# Design review: a minibinder against a DUF771 domain protein from Lactococcus

A tryptophan gives this site its character: a broad aromatic side chain in a loop, with a lysine close by on a neighbouring helix. The target is a DUF771 domain-containing protein from Lactococcus, and the binder is a 75-residue helical minibinder. Every structure here is a computed model, and every verdict on binding comes from a prediction model's view of the interface, not from an experiment.

Target sequence: MVQNINVNLAIPIPDDMIVIKKTEFEELKQNEIKGQWVGMPDFVKHTGRSDVWLKAHVLNNINLRDRLDIENGGWVFYPRKGDKWLFKLSGLKDFVENEFSNYVGGSK
Starting binder sequence: SKKEEKKEIIKALINKAAKDYDPDDFQEIFQEVAEILMDLIGEDLDEDEIDELFDLLFKELKKYFKKKEKKKKKQ

The tryptophan is the target's Trp85, and the lysine is the target's Lys55. In the starting model the binder's Asp51, on its third helix, reaches both. Around them the binder's Phe26, Phe30, Phe54 and Phe58 cover a greasier patch formed by the target's Val52, Ala56, Ile62 and the carbon portions of Asn60 and Arg65. Polar and charged binder residues fill in the edges. Each candidate below changes the current lead, which at first is the starting design.

## Q31V

The first candidate swaps Gln31, on the binder's second helix, for valine. If Q31V is engineered into this binder, the target is predicted to find it a tighter partner, so it becomes the current lead. Gln31 hydrogen-bonds to the target's His57 and rests against it. Val31 gives up that bond but keeps the contact with His57 and adds one with the target's Ser107. A plausible reading is that a compact, nonpolar side chain suits this spot better than a polar one that must be held in place.

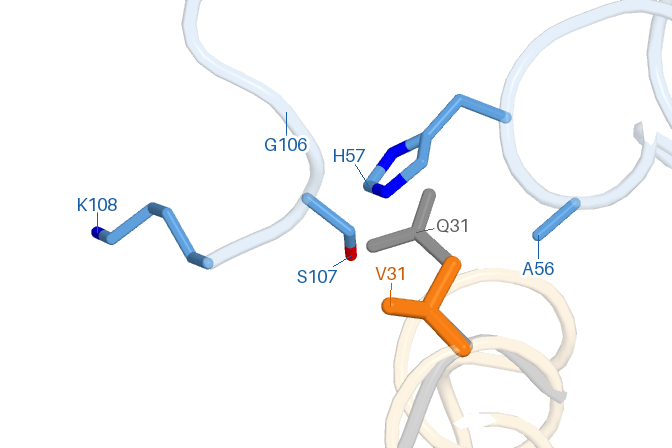
Q31V in close-up, with the old side chain in gray, the new one in orange and the target's Ala56, His57, Gly106, Ser107 and Lys108 in blue. Each close-up shows one of several predicted models, with close polar atoms joined by dashes; only those that persist from model to model count as bonds in the text.

## F54N

This candidate swaps Phe54, on the third helix, for asparagine. Set against the current lead, the F54N variant is predicted to bind less well, and the lead stands. Phe54 lies across the target's Val52, Lys55 and Ala56. Asn54 manages only light contact with Lys55 and Asn60. The likely cause is the loss of a large hydrophobic surface, which a small polar side chain cannot replace.

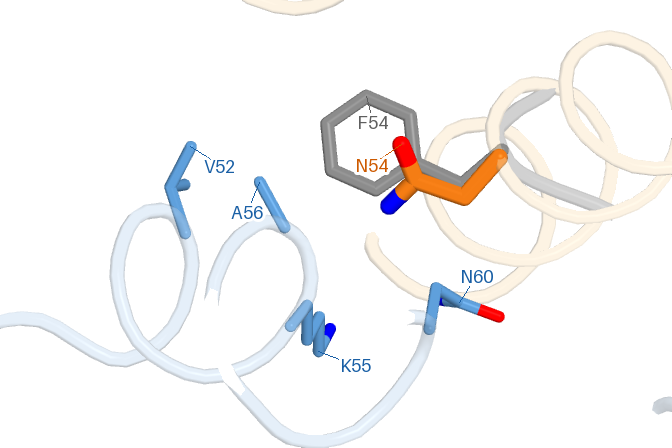
F54N in close-up, with the target's Val52, Lys55, Ala56 and Asn60.

## F26L with E47D

Two swaps arrive together: Phe26 on the second helix becomes leucine, and Glu47 on the third becomes aspartate. Flag on F26L with E47D: a possible no-op for predicted affinity, so neither is carried forward. Leu26 still covers the target's Ile62, as Phe26 does. In the current lead, Glu47 pairs with the target's Lys55 while sitting uncomfortably near the target's Asp51, another acid. Asp47 stays near that acid without the lysine pairing. Elsewhere, the binder's Lys62 picks up a salt bridge to the target's Asp66. Leucine probably serves at position 26 because it is also hydrophobic, though the paired swaps could be masking opposite effects.

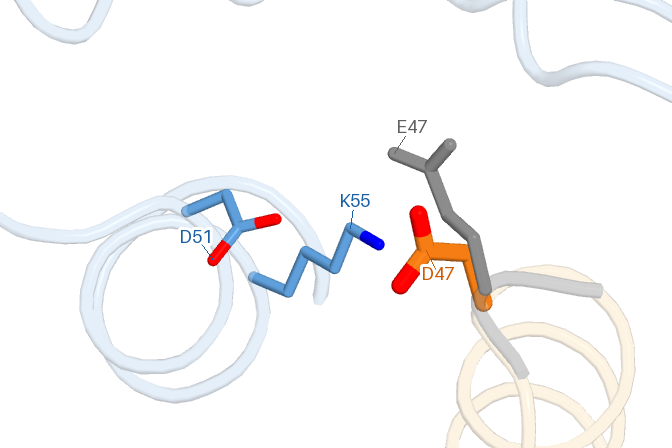
The E47D swap in close-up, with the target's Asp51 and Lys55.

## Q27I with F30T

Here Gln27 becomes isoleucine and Phe30 becomes threonine, both on the second helix. Relative to the current lead, the pair makes the modelled interaction much weaker, and it is dropped. Gln27 hydrogen-bonds to the backbone of the target's Ala56 and Ile62 and touches Asn61; Ile27 loses all of this and leans on Lys108 instead. Phe30 covers the target's Ala56 and Asn60, whereas Thr30 only grazes Ala56. New contacts from Phe26 and Lys62 do not make up the difference. Lost polar contacts and lost hydrophobic cover may both contribute, and this candidate cannot separate them.

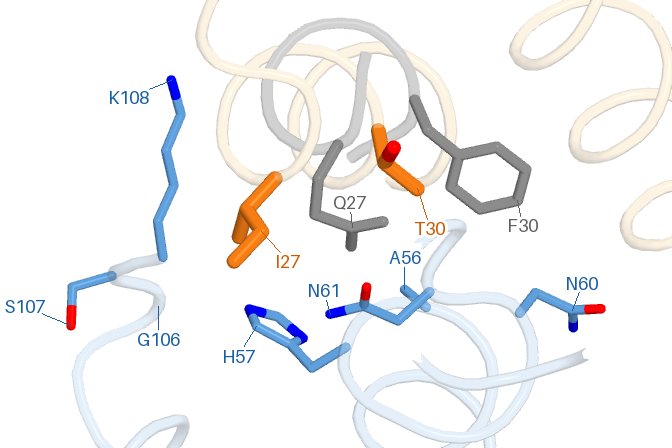
Q27I and F30T in close-up, with the target's Ala56, His57, Asn60, Asn61, Gly106, Ser107 and Lys108.

## E47K

Position 47 returns, this time with its charge reversed from glutamate to lysine. Predicted affinity for the target after E47K: about unchanged, so the lead keeps Glu47. The glutamate pairs with the target's Lys55 but sits near Asp51; the lysine pairs with Asp51 instead. The target offers both charges here, so one salt bridge appears to be traded for another.

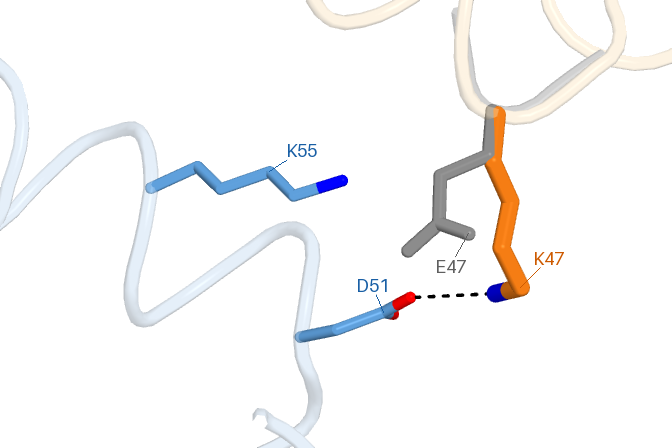
E47K in close-up, with the target's Asp51 and Lys55.

## Q27N with D55E

This candidate shortens Gln27 to asparagine and lengthens Asp55, on the third helix, to glutamate. If Q27N and D55E are engineered in together, the target is expected to find the binder a tighter partner, and both swaps join the current lead. Asn27 hydrogen-bonds to the side chains of the target's Asn61 and Asn63 and to the backbone of Ile62, giving up Gln27's bond to the backbone of Ala56. Glu55 keeps the salt bridge that Asp55 makes with the target's Arg65. The richer polar contacts at 27 may explain the gain, but the swaps are never tested apart.

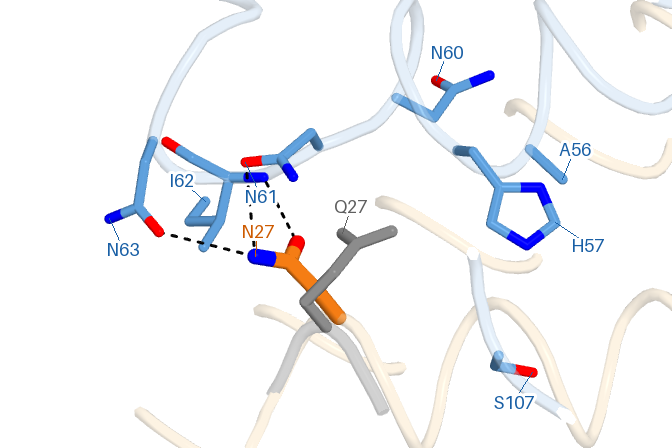
The Q27N swap in close-up, with the target's Ala56, His57, Asn60, Asn61, Ile62, Asn63 and Ser107.

## F26E

Phe26 is now swapped alone, for glutamate. Set against the current lead, the F26E variant is predicted to be inferior, and Phe26 stays. Both side chains touch the target's Ile62, so the contact itself survives. What changes is its nature: a charged group now sits against a greasy one, which probably costs more than it returns.

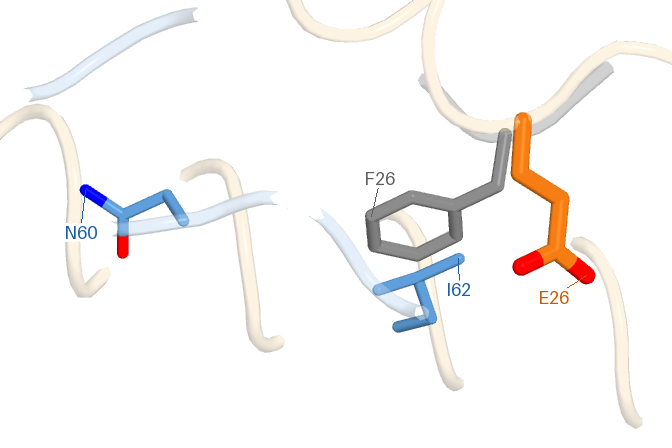
F26E in close-up, with the target's Asn60 and Ile62.

## D51I

Attention moves to the binder's Asp51, the residue facing the tryptophan, which becomes isoleucine. Flag on D51I: a possible large loss of affinity, by prediction, and the lead is kept. Asp51 forms a salt bridge with the target's Lys55 and both hydrogen-bonds to and rests against Trp85. With Ile51 the model no longer settles on a reliable arrangement, so no new contacts can be read. Isoleucine can offer neither charge nor hydrogen bonds, which may be why it fails to hold this spot.

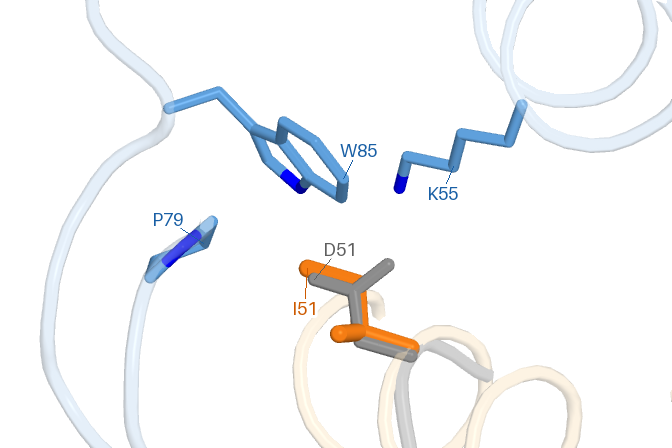
D51I laid onto the earlier design's pose, with the target's Lys55, Pro79 and Trp85.

## D51N

The same position now takes asparagine, close to aspartate in size but uncharged. Relative to the current lead, D51N makes the predicted interaction neither clearly stronger nor weaker, and Asp51 remains. Asn51 hydrogen-bonds to both Lys55 and Trp85 of the target and keeps its contact with the tryptophan. It seems that a small polar group is enough here, even without the negative charge.

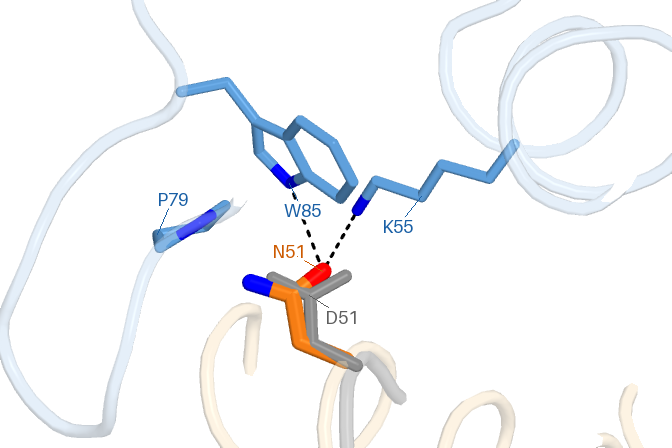
D51N in close-up, with the target's Lys55, Pro79 and Trp85.

## D51Y

Tyrosine is the next swap at 51, bringing an aromatic ring and a hydroxyl. Predicted affinity for the target after D51Y: greatly reduced, so the swap is not kept. Tyr51 touches Pro79 and Trp85 and hydrogen-bonds to the backbone of Pro79, but the link to Lys55 and the hydrogen bond to Trp85 are gone. The binder's Phe54 also loses its contact with the target's Val52. The bulk of tyrosine is a likely culprit, since the smaller asparagine keeps the original contacts.

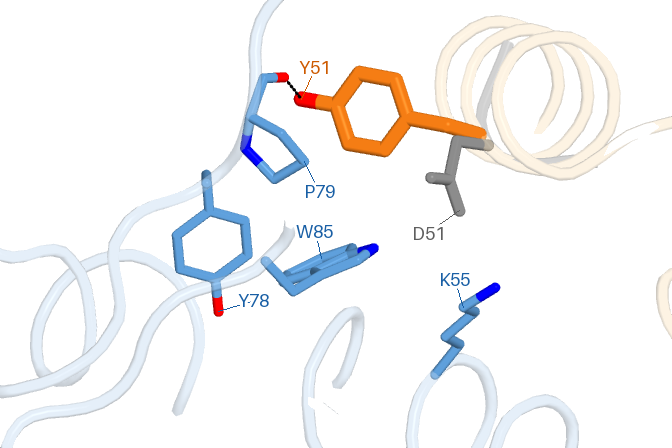
D51Y in close-up, with the target's Lys55, Tyr78, Pro79 and Trp85.

## F30W

Phe30 is swapped for tryptophan, a larger aromatic. If F30W is engineered into this binder, the target is predicted to find it a much looser partner, and Phe30 stays. The contacts do not explain this: Trp30 still covers the target's Ala56 and Asn60 and even adds a hydrogen bond to the backbone of Ala56. Its extra size may strain the fit, but that is only a guess.

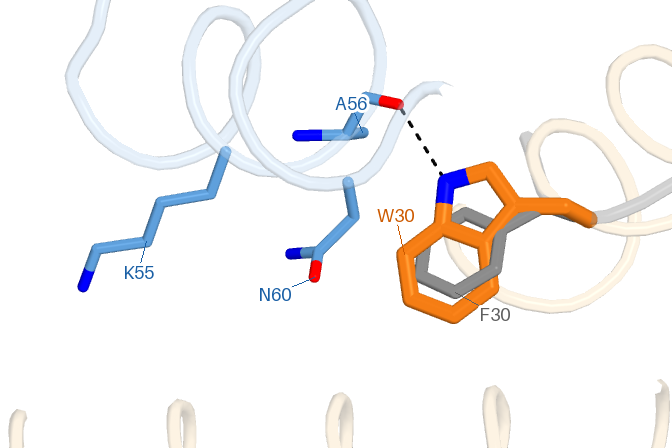
F30W in close-up, with the target's Lys55, Ala56 and Asn60.

## F54S with F58K

Two phenylalanines on the third helix change at once, Phe54 to serine and Phe58 to lysine. Set against the current lead, the double variant is predicted to be far inferior, and it is set aside. Phe54 covers the target's Val52, Lys55 and Ala56, while Phe58 covers Asn60, Ile62 and Arg65. With both gone, the model gives no dependable placement. Losing two large hydrophobic side chains together is the probable reason, with no way to divide the blame.

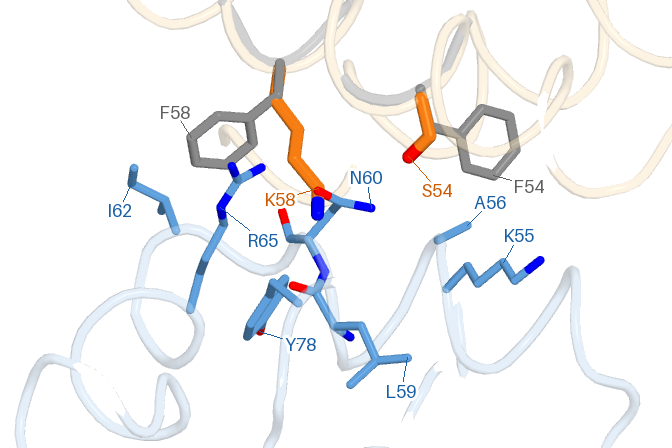
F54S and F58K laid onto the earlier design's pose, with the target's Lys55, Ala56, Leu59, Asn60, Ile62, Arg65 and Tyr78.

## D48S

Asp48, at the rim on the third helix, becomes serine. Flag on D48S: a possible no-op for affinity, as modelled, and the lead is unchanged. Asp48 makes only slight contact with the target's Gly82 and Asp83, and Ser48 only slight contact with Gly82. With so little at stake on either side, a flat result is unsurprising.

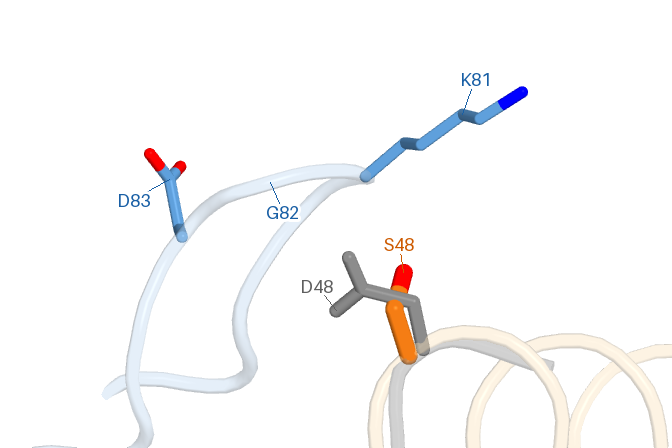
D48S in close-up, with the target's Lys81, Gly82 and Asp83.

## F26H with V31P

Phe26 becomes histidine and Val31 becomes proline, both on the second helix. Relative to the current lead, the pair makes the predicted interaction weaker, and neither is adopted. His26 has only light contact with the target's Ile62 and Asn63. Pro31 keeps Ala56 and His57 but loses Ser107. Asn27, between them, drops its bonds to Asn61 and to the backbone of Ile62, and new contacts from the binder's Lys62 and Phe65 do not compensate. Proline tends to disrupt helices, which could disturb Asn27, though the histidine may share the blame.

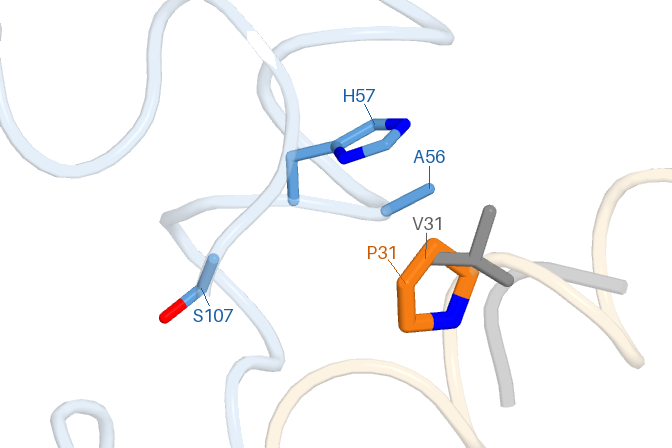
The V31P swap in close-up, with the target's Ala56, His57 and Ser107.

## E32S with A34V

Also on the second helix, Glu32 becomes serine and Ala34 becomes valine. Predicted affinity for the target after E32S and A34V: about unchanged, so the lead stays as it is. Position 32 has no lasting contact with the target before or after. Val34 rests more firmly on the target's Ala56 than Ala34 does, while Phe54 loses its contact with Val52. That gain and loss may roughly cancel.

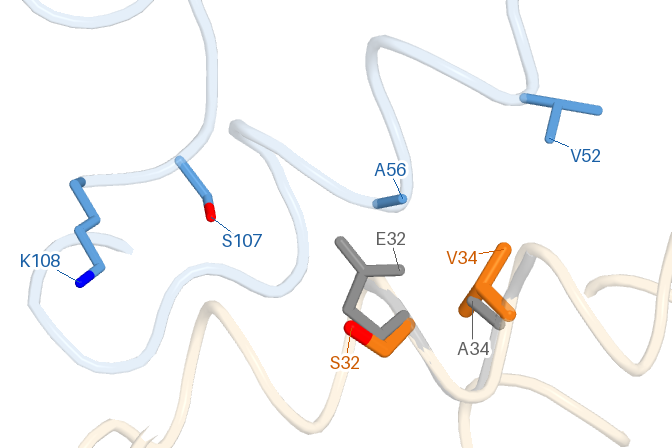
E32S and A34V in close-up, with the target's Val52, Ala56, Ser107 and Lys108.

## E52Y

Glu52, on the third helix, becomes tyrosine. If E52Y is engineered into this binder, the target is predicted to find it an essentially unchanged partner, and Glu52 is retained. Glu52 forms a salt bridge with the target's Lys81; Tyr52 makes no lasting contact at all. That salt bridge therefore seems to contribute little, perhaps because it lies at the edge.

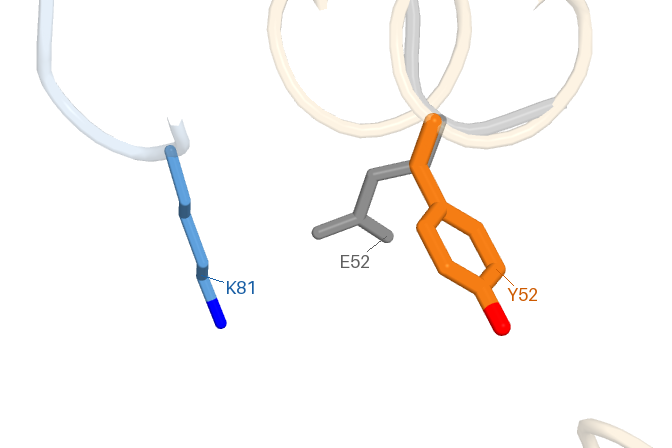
E52Y in close-up, with the target's Lys81.

## The design that stands

The overall best is the lead carrying Q31V, Q27N and D55E, and it is predicted to bind far better than the starting design.

Final binder sequence: SKKEEKKEIIKALINKAAKDYDPDDFNEIFVEVAEILMDLIGEDLDEDEIDELFELLFKELKKYFKKKEKKKKKQ

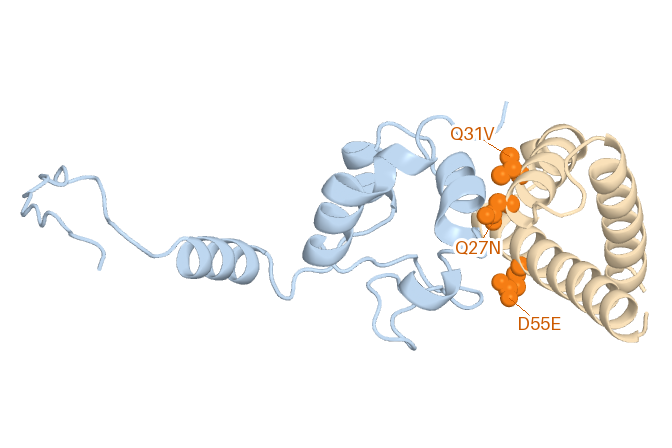
The whole final complex, with the target in pale blue, the binder in pale orange and the side chains that differ from the start as orange spheres.

## What this target wants from a binder

The predictions favor a hydrophobic core with selective polar contacts around it. Phenylalanine is the best choice seen at 30 and 54: threonine at 30 fails alongside another swap, tryptophan fails alone, and asparagine at 54 is worse alone. Phe58 probably matters too, but it is only tested together with Phe54. Position 26, against the target's Ile62, favors a hydrophobic side chain; leucine looks tolerable in a paired test, and glutamate does not. Valine suits position 31, beside His57 and Ser107.

Position 51 needs a small polar side chain that can reach both Lys55 and Trp85. Aspartate and asparagine serve about equally, while isoleucine and tyrosine are best avoided. Asparagine at 27 and an acid at 55, facing Arg65, belong to the favored design, though their separate contributions are unknown. Positions 47, 48 and 52 tolerate change, so a salt bridge at the rim is no guarantee of a predicted gain.